Researcher: The target is a DUF1398 domain-containing protein from Bacteroidota: MSTEEVIKQAYATARNYPDLAQKLVEAGIQSYTVEVSSSTILYRLANGKTLLHAREIEPRAIATVFDETDTIQAIRANQQGKTDYPQFMEGIAQAGVRFYDAILTGTNKRVIYVGIGGHYDETIPIA

The starting antibody Fv, numbered sequentially along each chain, is: VH: QVQLVQSGAEVKKPGASVKVSCKGSGYNFKDYNIHWVRQAPGQRLEWIGEIVPKYGSAKYNQKFKGRVTLTVDISASTAYMELSSLRSEDTAVYYCARNYFGLGLDIWGQGTLVTVSS VL: DVVMTQSPLSLPVTPGEPASISCRSSQSLLNQFGNNLLNWYLQKPGQSPQLLIYGASYRASGVPDRFSGSGSGTDFTLKISRVEAEDVGVYYCMQHYYFPYTFGQGTKVEIK

Here is the predicted structure of the unmutated complex.
């Protein structure tokens, strides 16, 4: 089974995000970045290897300046089941998040949301 | 064995309320969302909403706005759906289902028939 | 709301023959991780729905390999390579990418 298929299966079978993070690590993923405008994902593996997953979609508009409060609100709404994934992506885009990076390995596992003038980071709970 | 077991059939008059229970077993109840879906006779399945047990928060299909309330009792591993101001068109089988992140609705309860008649 | 459209709505089959059911979504169901959030369910007479296929093409645990799913984006197909008597019932596609979750009309498969 290819690395790409293992990654797809991880997303299809995970019970929550901490479980997903563990399955991605088992597939060899150390971190990944999501571009909020294009939904492009860059997966990072050992020894500088990468896997780019790009989509052919219309770019999503991103607010010019990062707003931490609005970013946190978008994250919490999704965690509370109030938004689906497209609504989550639109919410963080409207909060000025240009990309986010998930650090899945090491002792400091977290997601970092980045925009112009700011960032917000949040620890990934143990699965 | 992962199971969702629902309360028994109900017969109600128009204007009344009904509360259906859904007890989960065989898994860690608070780690999975519970969704509610109904099926009127001869009709397609219709999503009512979801509850997130960890937060007690709910999302509703706007069709039912103001008439449905979803709650959970984590200590009893039980979710509840209450539908108020019942009408004859609310006669249906009501299902609870577990939402598994990527799989969607993977395990379903046996269904609870609610009959609304005058 | 995302509209899910199945065809055919009624499918009489002879045991041992193949069957094919189409499902079309009014919006793409392909998420940013490369998964289509499209499931297939079988509701046997008198029973609750049971999951057959998730992610458009993955068989749920315990589902026979005569069931296969395919498609991406907006167009999806469920195939049964050799229909057996136990396969009768109503088949539903469901999307779970957008709230509210929505189902197709159902395809009734019956032995002729």
């Amino acid at each position: 089974m290819s690395t790409e298929e293992v990654i797809k299966q991880a997303y299809a079978t995970a019970r929550n995000y901490p479980d997903l993070a563990q399955k991605l690590v088992e597939a060899g993923i150390q971190s990944y970045t999501v571009e909020v405008s294009s939904s492009t994902i860059l997966y990072r593996l050992a020894n500088g290897k990468t896997l780019l997953h790009a989509r052919e979609i219309e770019p999503r508009a991103i607010a010019t300046v990062f707003d931490e409060t609005d970013t946190i609100q978008a994250i919490r709404a999704n965690q509370q089941g109030k938004t689906d994934y497209p609504q989550f992506m639109e919410g963080i885009a409207q909060a000025g998040v240009r990309f986010y990076d998930a650090i899945l390995t090491g002792t400091n596992k977290r997601v970092i949301y980045v925009g112009i003038g700011g960032h917000y980071d949040e620890t990934i709970p143990i699965a | 064995q992962v199971q969702l077991v629902q309360s028994g059939a109900e017969v109600k008059k128009p204007g009344a309320s009904v509360k259906v229970s859904c007890k989960g077993s065989g898994y860690n109840f608070k780690d999975y969302n519970i969704h509610w879906v109904r099926q009127a006779p001869g009709q397609r399945l219709e999503w009512i909403g979801e509850i997130v047990p960890k937060y007690g928060s709910a999302k509703y299909n706007q069709k039912f706005k103001g008439r449905v309330t979803l709650t959970v009792d984590i200590s009893a591993s039980t979710a509840y759906m209450e539908l108020s101001s019942l009408r004859s068109e609310d006669t249906a089988v009501y299902y609870c289902a577990r939402n598994y992140f990527g799989l969607g609705l993977d395990i379903w309860g046996q269904g609870t028939l609610v009959t609304v008649s005058s | 709301d995302v509209v899910m459209t199945q065809s055919p709505l009624s499918l009489p089959v002879t045991p041992g023959e193949p069957a094919s059911i189409s499902c079309r979504s009014s919006q793409s169901l392909l998420n940013q991780f490369g998964n289509n959030l499209l499931n297939w369910y079988l509701q046997k007479p008198g029973q609750s729905p049971q999951l057959l296929i998730y992610g458009a093409s993955y068989r749920a645990s315990g589902v026979p390999d005569r069931f296969s799913g395919s498609g991406s984006g907006t167009d999806f197909t469920l195939k049964i390579s050799r229909v057996e008597a136990e396969d009768v019932g109503v088949y539903y596609c469901m999307q779970h990418y957008y709230f509210p979750y929505t189902f197709g009309q159902g395809t009734k498969v019956e032995i002729k």

Modeller: All structures here, and all verdicts on whether a mutation strengthens, weakens or maintains binding, are computed rather than measured.

Researcher: What does VL F33L do in CDR-L1?

Modeller: It is predicted to be strongly deleterious. The phenylalanine rests against target Y11 and I41, and with leucine the antibody has no reliably modelled position on the target. Leucine is still hydrophobic, so the size or flat face of the ring probably matters. The starting design remains the baseline.

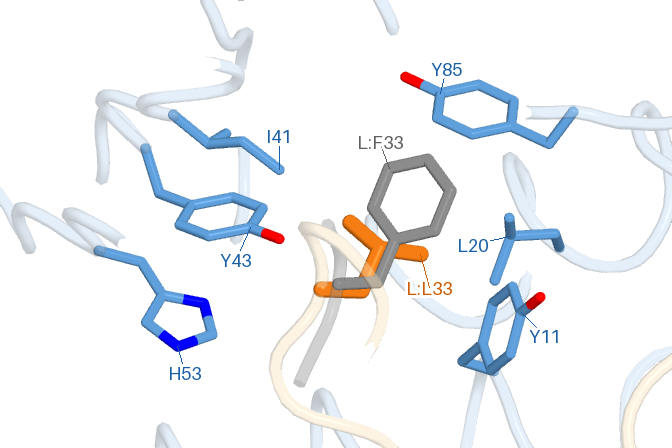
VL F33L is shown near target Y11, I41 and Y43, with the old side chain gray, the new one orange and target residues blue. Dashes in these pictures mark polar contacts in a single prediction; a bond that most other predictions lack is treated as absent in the text.

Researcher: How about VH F101S, in CDR-H3?

Modeller: That variant is expected to bind far more weakly. VH F101 lies against the target loop at A14, R15 and N16 and reaches L20 in a helix. The serine variant cannot be placed with any certainty, but a small polar side chain would presumably leave much of that surface uncovered.

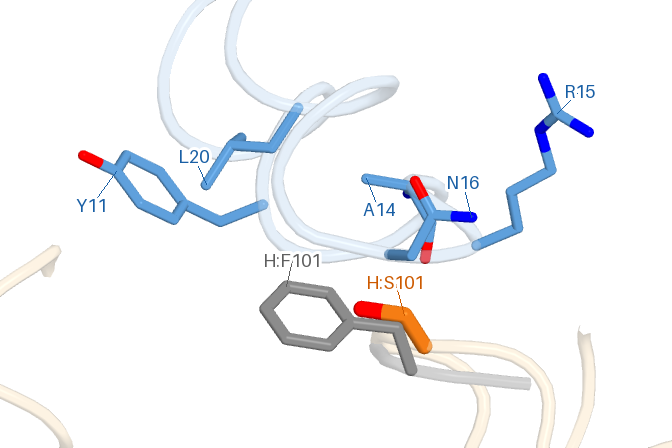
VH F101S is overlaid on the baseline's pose, beside target A14, R15, N16 and L20.

Researcher: What happens with VL Q32M in CDR-L1?

Modeller: There is a large predicted loss. The glutamine contacts target S39, I41 and Y85 and hydrogen-bonds to target Y85 and Y100. Methionine has a similar reach but lacks the amide for those bonds. That may be the cause, although the variant gives no trustworthy structure to check.

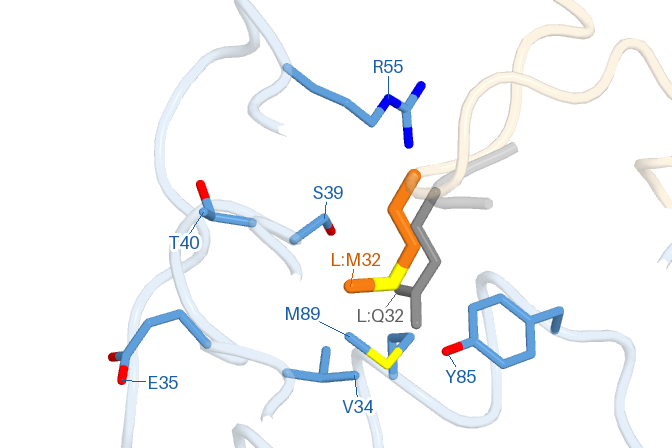
VL Q32M is superimposed on the baseline's pose, with target S39, R55 and Y85 nearby.

Researcher: And proline in that loop, VL F33P?

Modeller: It is a much poorer predicted binder, and how it would sit on the target is unresolved. Proline cannot reproduce the ring's reach toward target Y11 and I41, and it may also distort the loop. Together with leucine, it suggests that this position needs a large aromatic side chain.

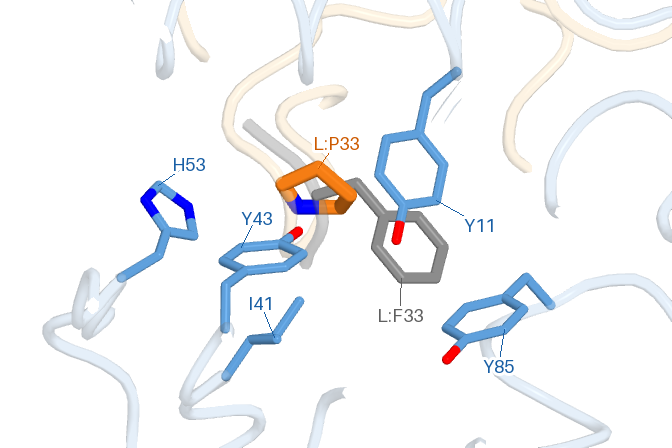
VL F33P is laid over the baseline's pose, among target Y11, I41, Y43, H53 and Y85.

Researcher: In CDR-H1, what is the effect of VH Y32T?

Modeller: It is expected to reduce affinity sharply. The tyrosine lies against target R15, whereas the threonine variant has no dependable bound arrangement. Aromatic rings pair well with arginine's positively charged end, and a short, uncharged threonine probably offers little in exchange.

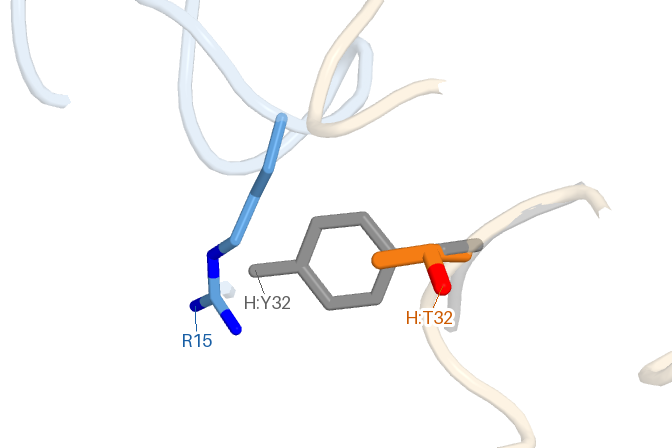
VH Y32T is overlaid on the baseline's pose next to target R15.

Researcher: How does VH Y100V fare in CDR-H3?

Modeller: It is predicted to be beneficial and becomes the baseline. The tyrosine contacts target T13, A14 and R15 and hydrogen-bonds to the T13 backbone, while valine only grazes those residues. Elsewhere, VH S57 settles against target Q80. The local contacts do not explain the gain. Possibly a compact, branched residue suits the shape of the binder's loop better.

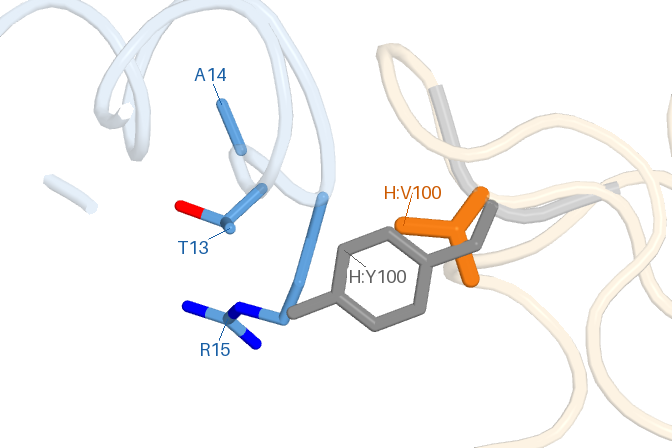
VH Y100V is shown beside target T13, A14 and R15.

Researcher: On that baseline, what does VL N31D do?

Modeller: The variant is predicted to bind more weakly, so asparagine stays. The backbone of this CDR-L1 residue hydrogen-bonds to target R55, but with aspartate the bond is gone and little contact remains. Putting a negative charge near an arginine does not ensure a salt bridge, since the groups must also line up.

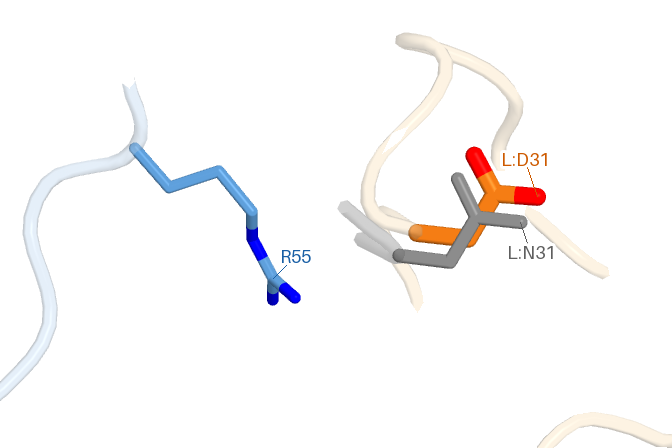
VL N31D is shown with target R55.

Researcher: What about VH L103Q, in CDR-H3?

Modeller: This is a predicted gain, and it is carried forward. Leucine leans on target T13 and shares a backbone hydrogen bond with target A12. Glutamine keeps the T13 contact and bonds to the T13 backbone instead. VH V100 now meets target R15 and VL N35 meets target A12, though VH G102 loses its backbone bond to target A14. An amide may suit this helix end, where backbone groups can be available for bonding.

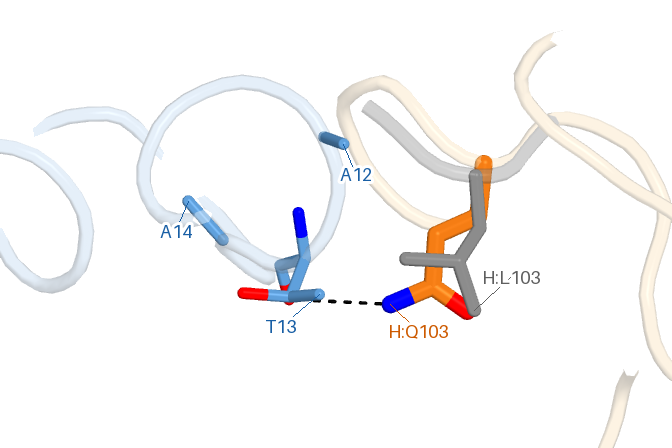
VH L103Q appears alongside target A12, T13 and A14.

Researcher: What comes of adding a hydroxyl in CDR-L3, with VL F99Y?

Modeller: It is predicted to be deleterious and is not kept. Either ring contacts target T83 and D84, and the residue's backbone bonds to D84 in both cases. The differences lie elsewhere: VH E50 loses target G81, and VL Y54 replaces VL N35 against target A12. The hydroxyl may shift the fit, but its immediate contacts show no cause.

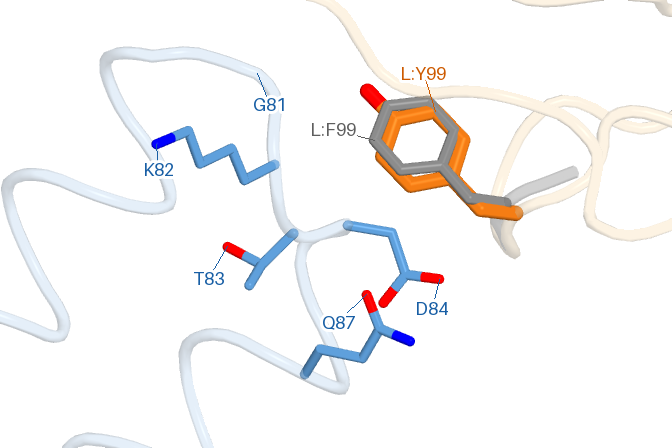
VL F99Y is shown with target G81, K82, T83, D84 and Q87.

Researcher: And its neighbour, VL Y98Q?

Modeller: Affinity is expected to fall, so the baseline stands. Tyrosine sits against target P86, whereas glutamine gives up that contact and only brushes target D84. Aromatic faces fit well against proline rings, and a flexible amide is probably a poor substitute.

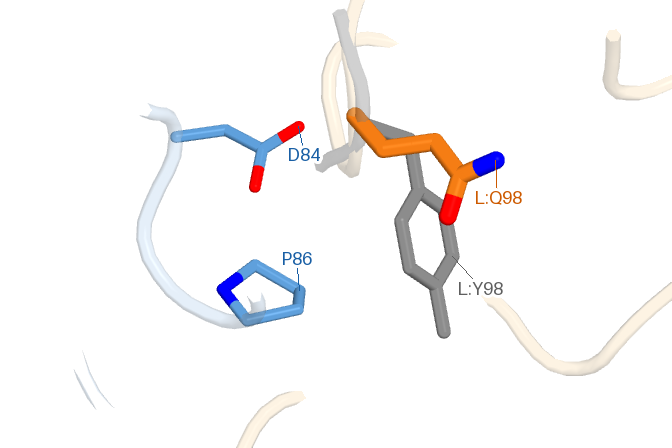
VL Y98Q is drawn near target D84 and P86.

Researcher: How does VL Y97I compare, in the same loop?

Modeller: It is a poorer predicted binder than the baseline. Isoleucine preserves the tyrosine's contact with target P86, but VL F33 loses its contact with target Y85. The tyrosine, which is retained, may therefore help arrange the neighbouring rings as well as touching the target itself.

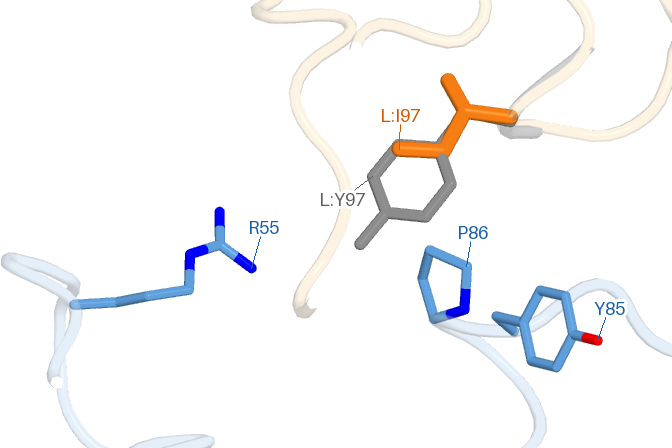
VL Y97I is shown among target R55, Y85 and P86.

Researcher: Back in CDR-H1, what does VH Y32D give?

Modeller: It is expected to enhance affinity and joins the baseline. The tyrosine by now hydrogen-bonds to target R15, and aspartate turns that into a salt bridge. Meanwhile, VL Y54 moves from target T13 to A12, which VL N35 releases. Threonine, on the starting background, was also short but brought a large predicted loss, so the negative charge is the likely advantage.

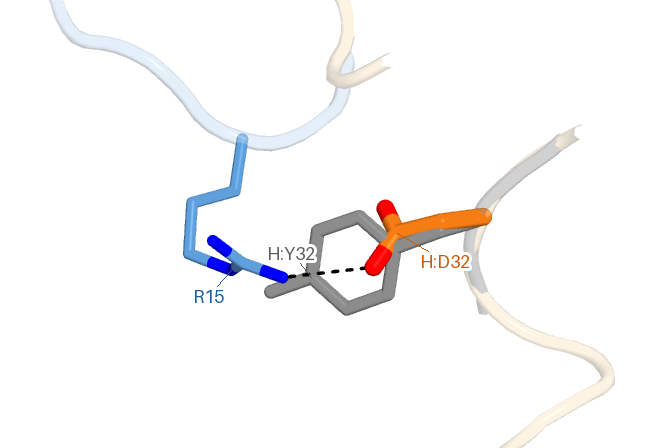
VH Y32D is shown next to target R15.

Researcher: What is the outcome for VH S57T, in CDR-H2?

Modeller: It is predicted to be neutral, and serine remains. Both residues contact target Q80 and hydrogen-bond to its backbone. Threonine also reaches target K82, and VL Q32 picks up target I41, but these additions bring no clear benefit. The shared hydroxyl seems to be the useful part.

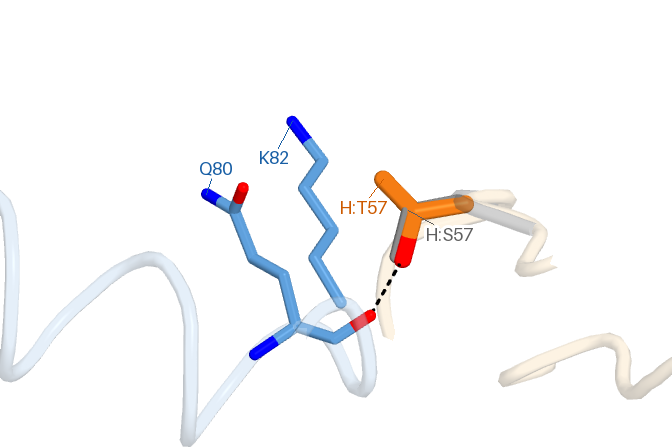
VH S57T appears with target Q80 and K82.

Researcher: And VH S57G?

Modeller: That is a predicted loss, leaving the baseline unchanged. Glycine scarcely reaches target Q80 and loses the bond to its backbone, while VL N35 takes over from VL Y54 at target A12. Read alongside threonine, this supports a role for the hydroxyl, though glycine's flexibility could also contribute.

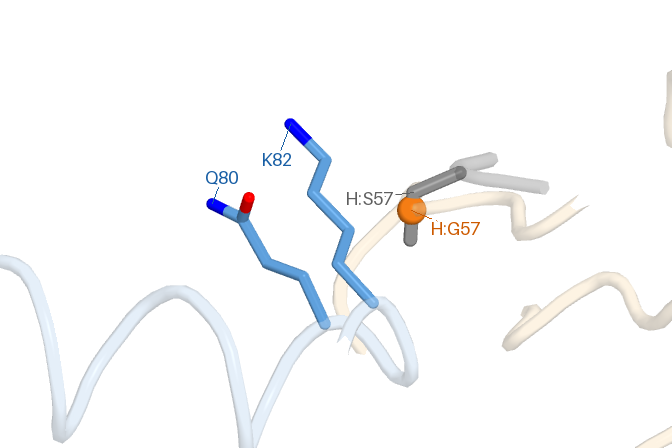
VH S57G is drawn beside target Q80 and K82.

Researcher: What does VL N35Q do in CDR-L1?

Modeller: Binding is predicted to weaken, and the mutation is dropped. Asparagine hydrogen-bonds to the backbone of target K8. The longer glutamine bonds to the backbone of target Y11 instead and rests against that residue. These contacts alone do not account for the loss, but the extra length may fit awkwardly against the helix.

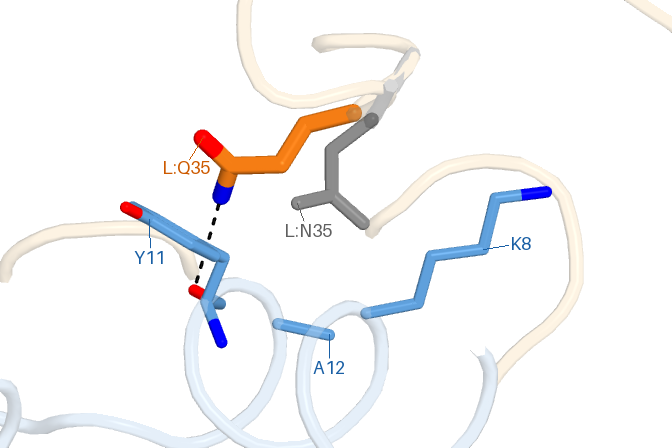
VL N35Q is shown near target K8, Y11 and A12.

Researcher: And VL N35V at the same position?

Modeller: This variant is predicted to bind more tightly and becomes the baseline. Valine exchanges the hydrogen bond for close contact with target K8 and Y11. VH F101 gains target Y11, VH G102 regains its backbone bond with target A14, and VL Q32 meets target I41. Target Y85 loses its hydrogen bond to VL Q32 and its contact with VL F33. A compact nonpolar side chain seems to fit this helix face better than either amide.

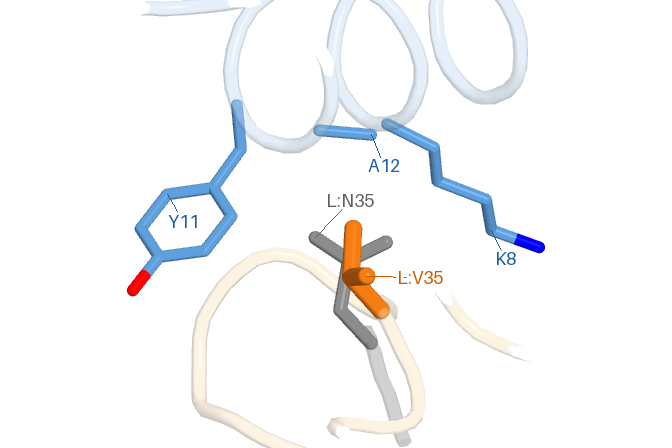
VL N35V is drawn with target K8, Y11 and A12.

Researcher: Which design is best overall?

Modeller: The one carrying VH Y32D, Y100V and L103Q with VL N35V. It is a far better predicted binder than the start, and its modelled interface is well defined. Its sequence is: VH: QVQLVQSGAEVKKPGASVKVSCKGSGYNFKDDNIHWVRQAPGQRLEWIGEIVPKYGSAKYNQKFKGRVTLTVDISASTAYMELSSLRSEDTAVYYCARNVFGQGLDIWGQGTLVTVSS VL: DVVMTQSPLSLPVTPGEPASISCRSSQSLLNQFGVNLLNWYLQKPGQSPQLLIYGASYRASGVPDRFSGSGSGTDFTLKISRVEAEDVGVYYCMQHYYFPYTFGQGTKVEIK

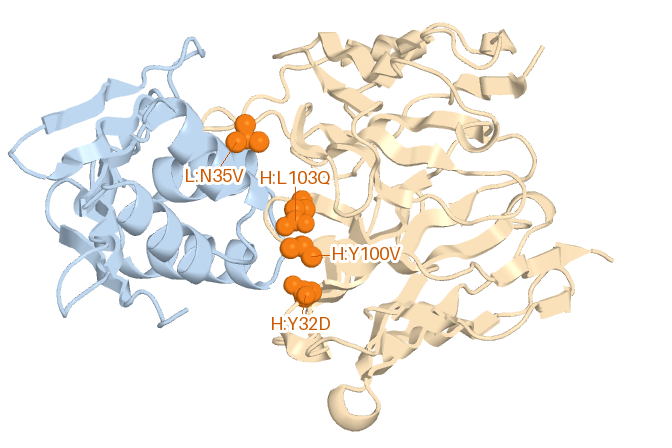
The whole final complex shows the target in pale blue and the binder in pale orange, with side chains that differ from the start as orange spheres.

Researcher: What does this target want from a binder?

Modeller: The predictions favor aromatic anchors. VL F33 lies among target I7, Y11, L20, Y32, I41 and Y43, and VH F101 covers target Y11, A14 through Y17, and L20. In CDR-L3, they favor VL Y97 and Y98 against target P86, and VL F99 beside target T83 and D84.

Around those rings, they favor a negative charge at VH 32 for target R15, a small hydroxyl at VH 57 for the target Q80 backbone, and compact valines at VH 100 and VL 35. Glutamine is preferred at VL 32 and VH 103, although the reasons are less certain: in the final model the former has no hydrogen bond to the target and the latter no clear contact.

They argue against removing the anchor rings, adding a hydroxyl at VL 99 or taking one from VH 57. They also disfavor threonine at VH 32, methionine at VL 32 and a longer amide at VL 35. An acidic residue appears useful where it can form a salt bridge, as at VH 32, and is predicted to cost affinity at VL 31, where it forms none.